The target is a DUF943 family protein from Citrobacter.

Target sequence: MRKYALFISSLFLLSPLAFYGWFVLTSGEHHYKRDDIFSYWLYTPDTLKIIPLISEDIDYNYDYDLDEQRTLVIITWHHVKDVAEKKTVLRDFLQQLGSSIKYDCLWIYHDPNDFSSNYHRYCVYQKSDILELEFVERVK

Starting nanobody, numbered sequentially along the chain: QVQLVESGGGLVQPGRSLRLSCAASGYKVSKYAMAWYRQAPGKQRELVASIMVRGFTNYADSVKGRFTISRDNGKNTVYLQMNSLKPEDTAVYYCNVDFEDYWGQGTQVTVSS

The predicted pose of the binder on its target:
Amino acid sequence: MRKYALFISSLFLLSPLAFYGWFVLTSGEHHYKRDDIFSYWLYTPDTLKIIPLISEDIDYNYDYDLDEQRTLVIITWHHVKDVAEKKTVLRDFLQQLGSSIKYDCLWIYHDPNDFSSNYHRYCVYQKSDILELEFVERVK
Amino acid sequence: QVQLVESGGGLVQPGRSLRLSCAASGYKVSKYAMAWYRQAPGKQRELVASIMVRGFTNYADSVKGRFTISRDNGKNTVYLQMNSLKPEDTAVYYCNVDFEDYWGQGTQVTVSS
């Protein structure tokens, strides 16, 4: 057997294990902080990585629903000072991503003329001194 | 098969209250944002209230302070408590999962003296 044929065959045998490992890492619910660099890189959508600083007390929750092919990422800022101002910062951030915000939410469809297409949804919520951003990616 | 069944509508006098219910099958109401929309004849469907995965709520300005969205995860049911009803609240009310373009039959609410 040629060395290259054995090497290529080994790569094919490792691919199912690599795929399974990736599936396990990206399925289910994961809670993390910004200083968990691996989780932050792996689970956080790129659009959420450029959000302005809201508070130092921040956490993330990622959840993937296999049956619905839905990714949910929730960012929660705790102990927010001047919550009304900071909510406006988040709304302005969403305004830069898309053309219209309704009910503190933004929907971005893959095909803007087909609402049955894949989409991203961003919504901002306030409760007391907490701000929360809910991101949904749905593959249809 | 996913289904949304709205109920609790009816004819009521102004100032009275109704509670709408949405029974979901095929969805766990705790895992998705849930919403109520309404559509009056000749008008576009509009968002009335929403409740997010972690329980935060949002309301249209026209219903703020009068309507309350809630859910009971044990019954897999979403509610809309509508108080101080006005004739302009007359519409077909639809339950919705995660703001998707998927609709049940709705429930008619008519507010008339």
């Amino acid at each position: 057997m040629r060395k290259y044929a054995l090497f290529i065959s080994s790569l094919f045998l490792l691919s199912p294990l690599a795929f399974y490992g990736w599936f396990v890492l990206t399925s289910g619910e994961h809670h993390y902080k910004r200083d968990d660099i691996f989780s932050y890189w792996l689970y956080t959508p790129d659009t959420l990585k450029i959000i302005p600083l809201i508070s130092e007390d921040i956490d993330y929750n990622y959840d993937y629903d296999l049956d619905e092919q839905r990714t949910l990422v929730i960012i929660t800022w705790h102990h927010v000072k001047d919550v009304a101002e900071k909510k406006t910062v988040l709304r302005d951030f969403l305004q830069q991503l898309g053309s219209s915000i309704k009910y503190d939410c933004l929907w971005i469809y893959h095909d803007p003329n087909d609402f049955s297409s894949n989409y991203h949804r961003y919504c901002v919520y306030q409760k007391s001194d907490i701000l929360e951003l809910e991101f949904v990616e749905r593959v249809k | 098969q996913v289904q949304l069944v709205e109920s609790g509508g009816g004819l009521v006098q102004p100032g009275r209250s109704l509670r709408l219910s949405c029974a979901a099958s095929g969805y766990k109401v705790s895992k998705y944002a849930m919403a109520w929309y309404r559509q009056a004849p000749g008008k576009q469907r509009e968002l009335v209230a929403s409740i997010m995965v972690r329980g935060f709520t949002n309301y249209a300005d026209s219903v703020k302070g009068r309507f309350t969205i809630s859910r009971d995860n044990g019954k897999n049911t979403v509610y809309l408590q509508m108080n101080s009803l006005k004739p302009e609240d007359t519409a077909v009310y639809y339950c919705n999962v995660d703001f998707e373009d998927y609709w049940g039959q709705g429930t008619q609410v008519t507010v008339s003296s």

All structures and binding effects described here come from computation rather than measurement.

## Mutant 1: D98T

The binder's Asp98, in CDR3, forms a salt bridge with target Arg121 and a hydrogen bond to Tyr119, and lies near the like-charged Glu134. After D98T, the binder shows a large predicted loss in affinity relative to the starting design, which remains the baseline.

No reliable pose emerges. Threonine is neutral, so losing the salt bridge is a likely cause.

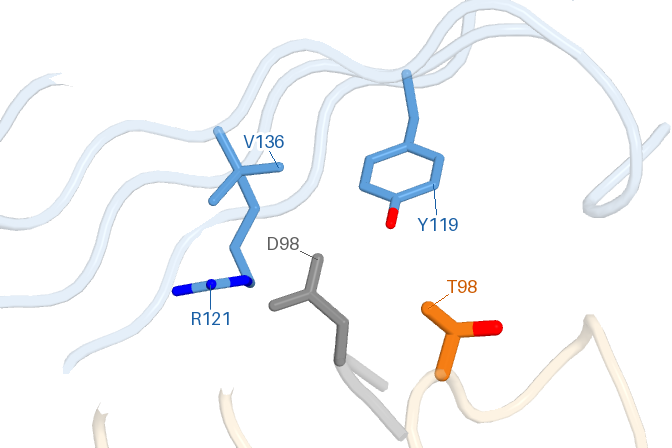
D98T laid onto the starting pose, with the old side chain gray, the new one orange, and target Tyr119, Arg121 and Val136 blue. These views use one predicted model apiece and draw its polar contacts as dashes; the text counts only contacts that most of the models share.

## Mutant 2: D98F

The same aspartate, partner of target Arg121 and Tyr119, becomes an aromatic residue. Mutant D98F gives a large predicted affinity loss and is dropped.

The complex cannot be modelled with confidence. A hydrophobic ring apparently cannot stand in for the carboxylate's charge and hydrogen bonding.

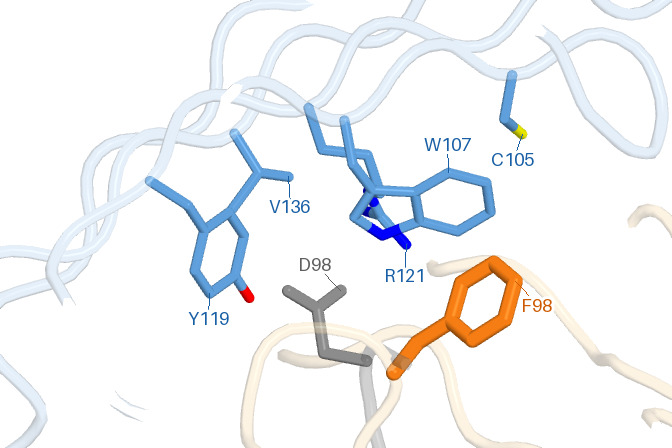
D98F with target Cys105, Trp107, Tyr119, Arg121 and Val136.

## Mutant 3: F99Y

The binder's Phe99, in CDR3, rests against target Trp107 and Arg121. Upon F99Y, the complex is predicted to form less readily, and the baseline stands.

The mutant's placement is uncertain, so contacts cannot explain the loss. The added hydroxyl may be costly to bury.

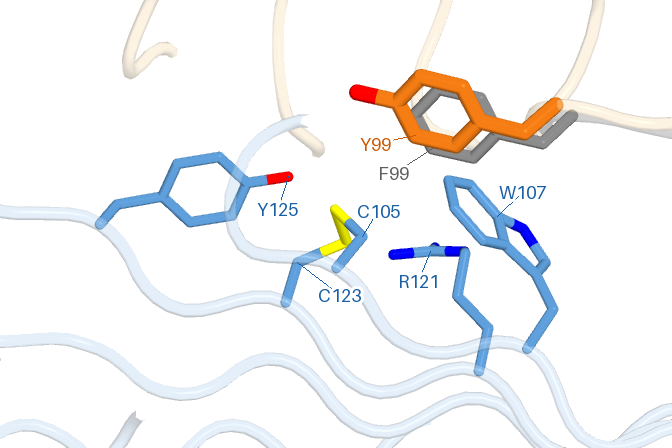
F99Y among target Trp107, Arg121, Cys123 and Tyr125.

## Mutant 4: Y32M

In CDR1, the binder's Tyr32 hydrogen-bonds to target Asp65 and lies against Glu68 and Arg70. In simulations of the complex, the Y32M mutant is predicted to bind less favorably than the baseline and is set aside.

There is no dependable pose to inspect. Flexible methionine may be a poor substitute for a flat ring against these long side chains.

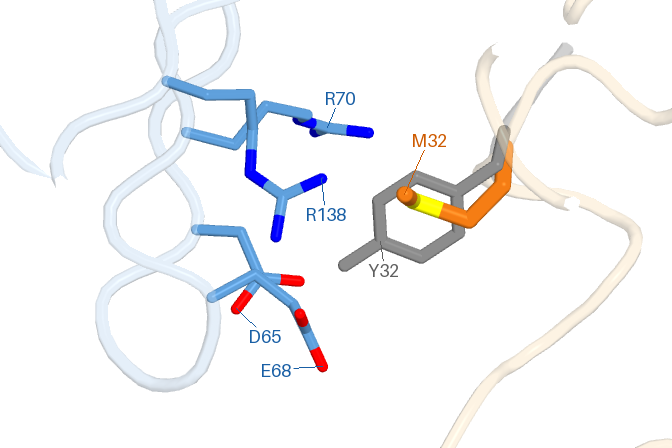
Y32M with target Asp65, Glu68, Arg70 and Arg138.

## Mutant 5: A33P

The binder's Ala33, in CDR1, only grazes target Arg121 and Glu134. After A33P, predicted affinity falls far below the baseline, so alanine stays.

No binding mode is resolved. With so little direct contact at stake, the cause may lie in the backbone, which proline constrains and deprives of an amide hydrogen.

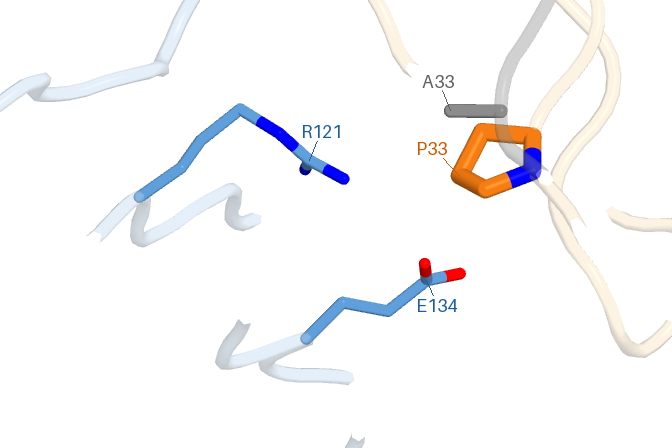
A33P beside target Arg121 and Glu134.

## Mutant 6: D101Y

The binder's Asp101, in CDR3, makes marginal contact with target Phe115. Mutant D101Y comes out at about the baseline's predicted affinity and is not kept.

Tyr101 packs against target Phe115, while binder Val53 gains contact with target Ile74 and binder Asp98 with target Val136. Why the extra packing brings no clear benefit is not evident.

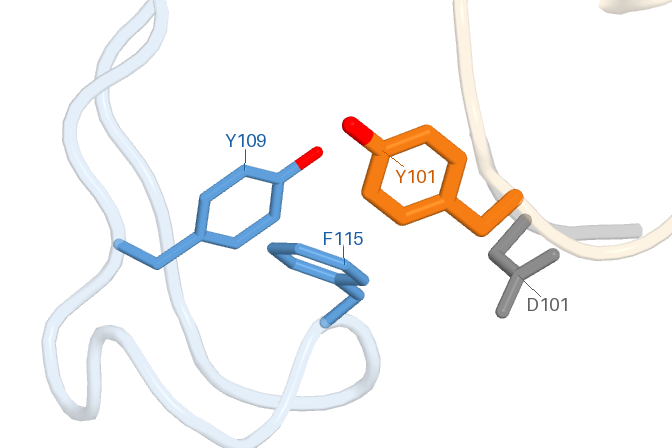
D101Y with target Tyr109 and Phe115.

## Mutant 7: F56E+E100D

The binder's Phe56, in CDR2, lies against target Tyr125, Lys127 and Glu132. Its Glu100, in CDR3, touches and hydrogen-bonds to target Tyr119 and forms a salt bridge with Arg138. Upon F56E+E100D, the complex is predicted to form about as readily, and neither mutation is kept.

Glu56 retains contact with target Tyr125 and forms a salt bridge with Lys127. Asp100 trades the old partners for packing against target Trp107 and a hydrogen bond to Tyr109. Among other shifts, binder Lys28 gains a salt bridge with target Asp67. Gains and losses may cancel, but the mutations cannot be judged separately.

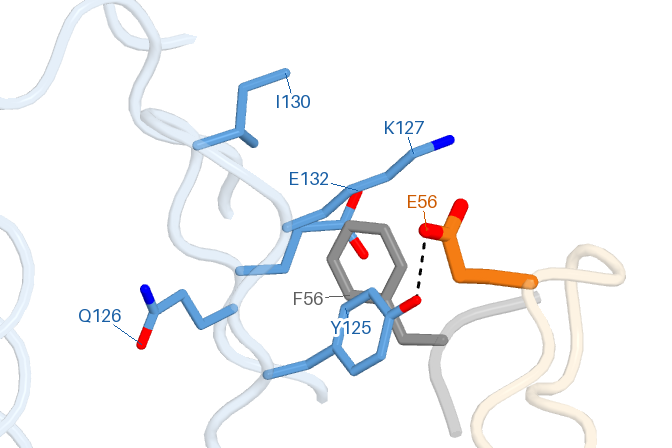
F56E with target Tyr125, Lys127 and Glu132.

## Mutant 8: F56Y

This mutation adds a hydroxyl to binder Phe56, the ring against target Tyr125, Lys127 and Glu132. In simulations, the F56Y mutant is predicted to bind about as favorably as the baseline, which is unchanged.

Tyr56 keeps the same neighbors, and its hydroxyl seems to find no useful partner.

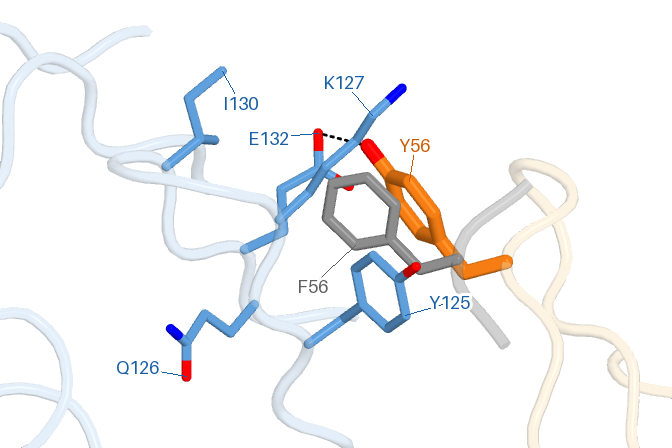
F56Y beside target Tyr125, Lys127 and Glu132.

## Mutant 9: D101E

Binder Asp101, which just brushes target Phe115, is lengthened by a methylene. After D101E, the binder shows predicted parity with the baseline, and aspartate stays.

Glu101 packs against target Phe115, while binder Arg54 loses its packing against target Glu132. As with tyrosine, reaching Phe115 from here appears to offer little.

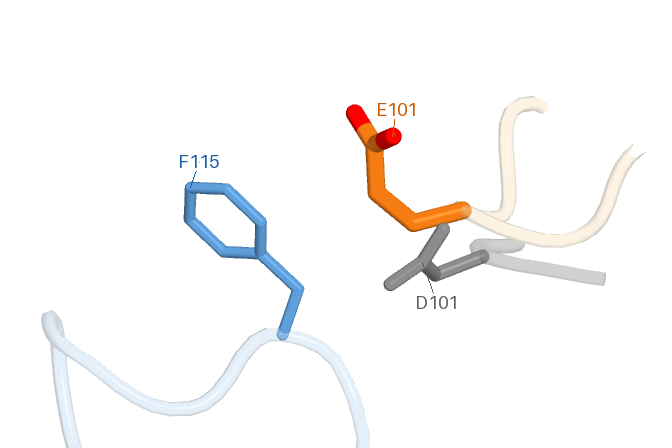
D101E next to target Phe115.

## Mutant 10: R54S

In CDR2, binder Arg54 lies against target Ile74 and Glu132, hydrogen-bonds to Thr76 and forms a salt bridge with Glu132. Mutant R54S gives a predicted affinity gain and becomes the baseline.

Ser54 hydrogen-bonds to target Glu132. Binder Lys31 gains a salt bridge with target Asp63, though it also nears the like-charged Arg70. Serine may engage Glu132 without the cost of ordering and desolvating a long, charged side chain, a cost that a salt bridge does not always repay.

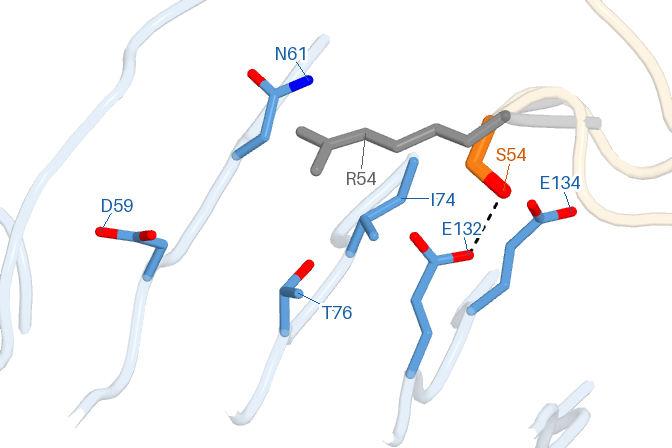
R54S with target Ile74, Thr76, Glu132 and Glu134.

## Mutant 11: Y32F+F56G

In the current baseline, binder Tyr32 hydrogen-bonds to target Glu68 and packs against Glu68, Arg70 and Arg138. Binder Phe56 still meets target Tyr125, Lys127 and Glu132. Upon Y32F+F56G, the complex is predicted to form more readily, and both mutations join R54S in the baseline.

Phe32 preserves the ring's packing without the hydrogen bond. Gly56 scarcely reaches target Tyr125, and binder Met52 gains contact with target Cys123. Removing bulk may let CDR2 settle differently, or the hydroxyl may have been a burden. Neither mutation can be credited alone.

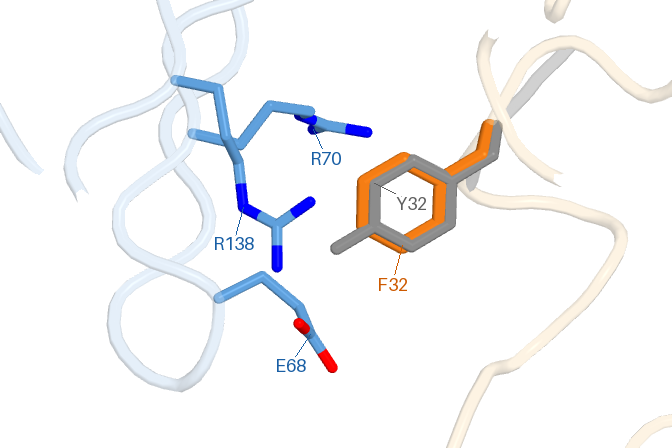
Y32F with target Glu68, Arg70 and Arg138.

## Mutant 12: M52H

The binder's Met52, in CDR2, sits against target Cys123, Tyr125 and Glu134. In simulations, the M52H mutant is predicted to bind less favorably than the baseline and is dropped.

His52 keeps those neighbors and adds hydrogen bonds to Tyr125 and Glu134, and binder Ser54 gains a backbone hydrogen bond with target Lys127. However, binder Val53 loses its packing against target Glu134, and binder Asp98 its hydrogen bond to target Tyr119. The rigid polar ring may cost more in burial and disturbed fit than its bonds return.

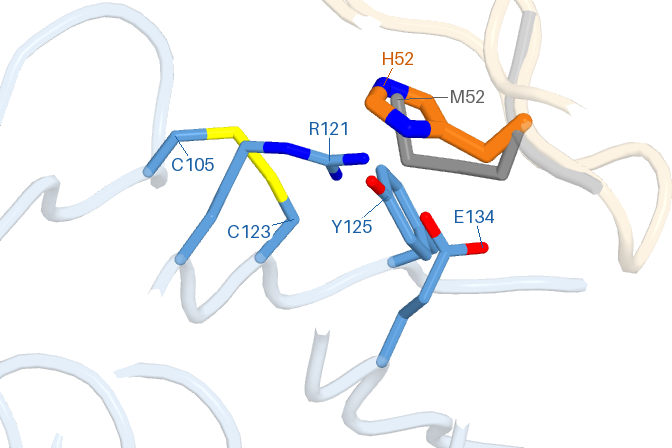
M52H among target Cys123, Tyr125 and Glu134.

## Mutant 13: K31R+V53L

Binder Lys31, in CDR1, has a salt bridge with target Asp65 and a backbone hydrogen bond to the like-charged Arg70. Binder Val53, in CDR2, touches target Leu72 and Glu134, with a backbone hydrogen bond to the latter. After K31R+V53L, the binder shows a large predicted loss in affinity, and the baseline stands.

Both new residues keep these contacts, and Arg31 adds a salt bridge with target Asp63, while binder Glu100 loses its hydrogen bond to target Tyr119. This hardly explains so large a drop. Either larger side chain could be straining the fit.

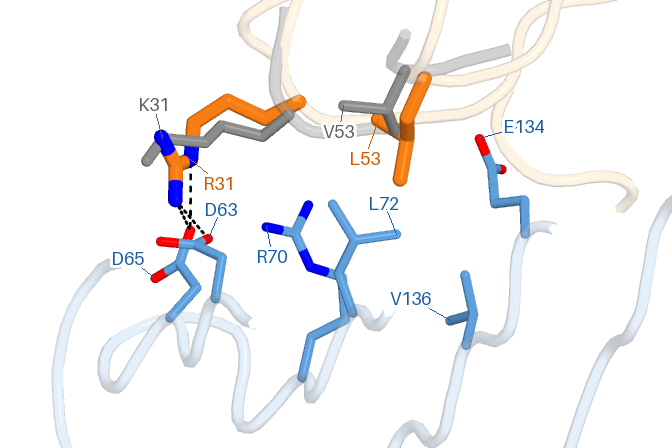
K31R+V53L with target Asp63, Asp65, Arg70, Leu72 and Glu134.

## Mutant 14: S54D

Binder Ser54 now hydrogen-bonds to target Tyr125 and Glu132. Mutant S54D gives a predicted affinity loss, so serine stays.

Asp54 touches target Ile74 but loses the hydrogen bonds and brings negative charge close to Glu132 and Glu134. Repulsion is the likely cause. Together with the arginine result, this suggests that a small, neutral hydrogen-bond donor suits the acidic patch.

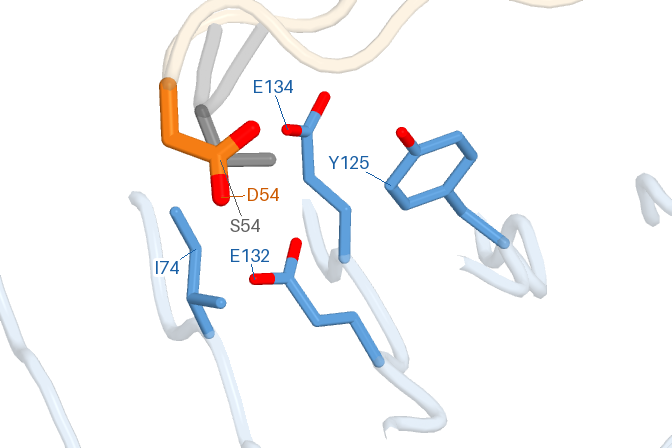
S54D with target Ile74, Tyr125, Glu132 and Glu134.

## Mutant 15: D98E

Binder Asp98, still paired with target Arg121 and hydrogen-bonded to Tyr119, becomes glutamate. Upon D98E, the complex is predicted to form more readily, and the mutation enters the baseline.

Glu98 keeps both interactions, while binder framework residue Leu47 loses a backbone hydrogen bond with target Tyr103. The contacts alone do not explain the gain. Unlike threonine and phenylalanine, glutamate preserves the charge, and its reach may improve the salt bridge's geometry.

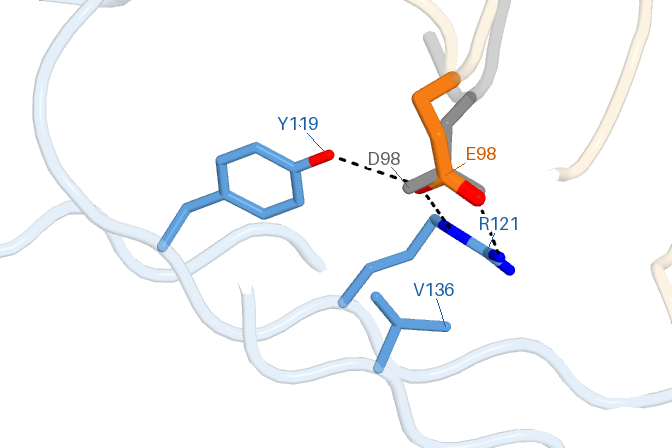
D98E with target Tyr119, Arg121 and Val136.

## Mutant 16: E100L

In this baseline, binder Glu100 hydrogen-bonds to target Tyr119 and forms salt bridges with Arg138 and Lys140. In simulations, the E100L mutant is predicted to bind more favorably than the baseline and replaces it.

Leu100 lies against target Tyr109, Pro112 and Phe115. Binder Val2 and Tyr27 also meet Phe115, and binder Lys28 gains a backbone hydrogen bond with target Glu68. Losses include the links from binder Lys31 to target Asp63 and from binder Glu98 to target Tyr119. Burying this hydrophobic patch probably outweighs the polar contacts given up.

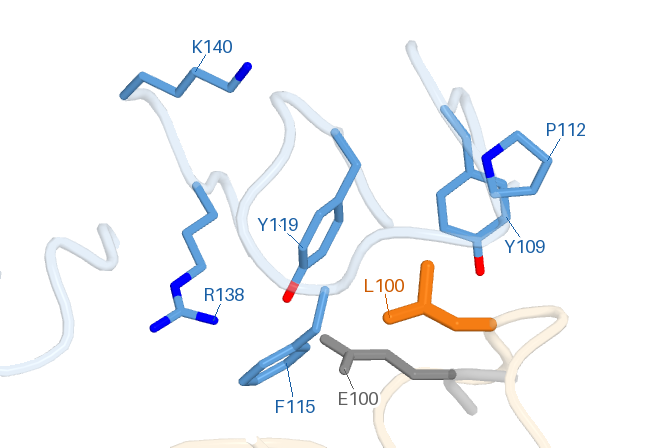
E100L with target Tyr109, Pro112, Phe115, Tyr119, Arg138 and Lys140.

## Mutant 17: E98R

Binder Glu98 now rests against target Phe115, Tyr119 and Arg121, keeping its salt bridge with Arg121. After E98R, the binder shows a large predicted loss in affinity relative to the baseline, and glutamate stays.

No trustworthy pose is found. A positive charge facing Arg121 is probably repelled, consistent with the poor showing of every non-acidic residue tried here.

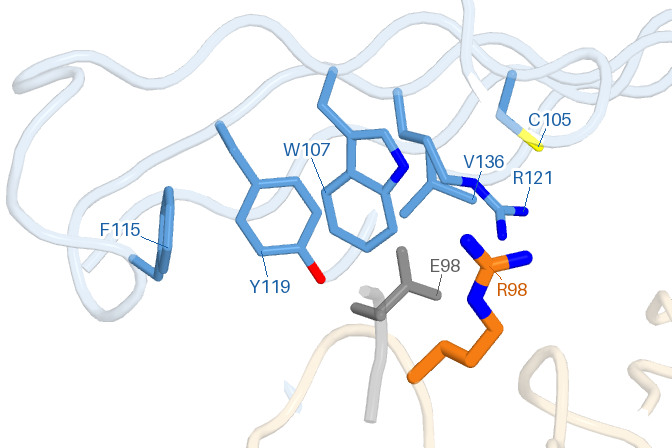
E98R with target Trp107, Phe115, Tyr119 and Arg121.

## Final design

The best design carries Y32F+R54S+F56G+D98E+E100L. It is predicted to bind far more favorably than the starting nanobody, and its interface is modelled with confidence.

Final sequence: QVQLVESGGGLVQPGRSLRLSCAASGYKVSKFAMAWYRQAPGKQRELVASIMVSGGTNYADSVKGRFTISRDNGKNTVYLQMNSLKPEDTAVYYCNVEFLDYWGQGTQVTVSS

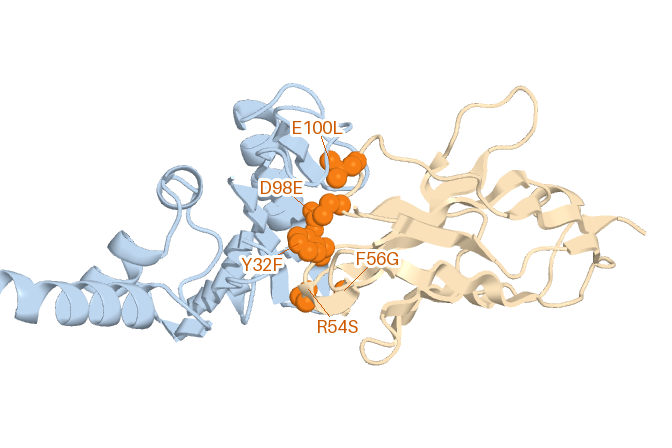
The final complex, with the target pale blue, the binder pale orange and the side chains that differ from the start as orange spheres.

## What the target wants

In the binder's CDR3, the predictions favor an acid at 98 to pair with target Arg121, with glutamate ahead of aspartate. Beside it they favor nonpolar side chains: Phe99 against target Trp107 and Arg121, and Leu100 against target Tyr109, Pro112 and Phe115. Position 101 appears tolerant, at least in the starting design.

In CDR2, they favor Met52 against target Cys123 and Glu134, and a small neutral donor at 54 for target Glu132 and Glu134. Binder Val53 supplies packing against target Leu72, and position 56 does not appear to need a ring. In CDR1, the favored design pairs Lys31 with target Asp65 and holds an aromatic ring at 32 against target Glu68, Arg70, Phe115 and Arg138. The evidence for binder Phe32 and Gly56 applies to them as a pair.

The predictions disfavor removing or reversing the binder's charge at 98, as well as aspartate at 54, tyrosine at 99, histidine at 52, methionine at 32, proline at 33 and the combination K31R+V53L. Extra hydrogen bonds or salt bridges alone are no assurance of better predicted binding to this target.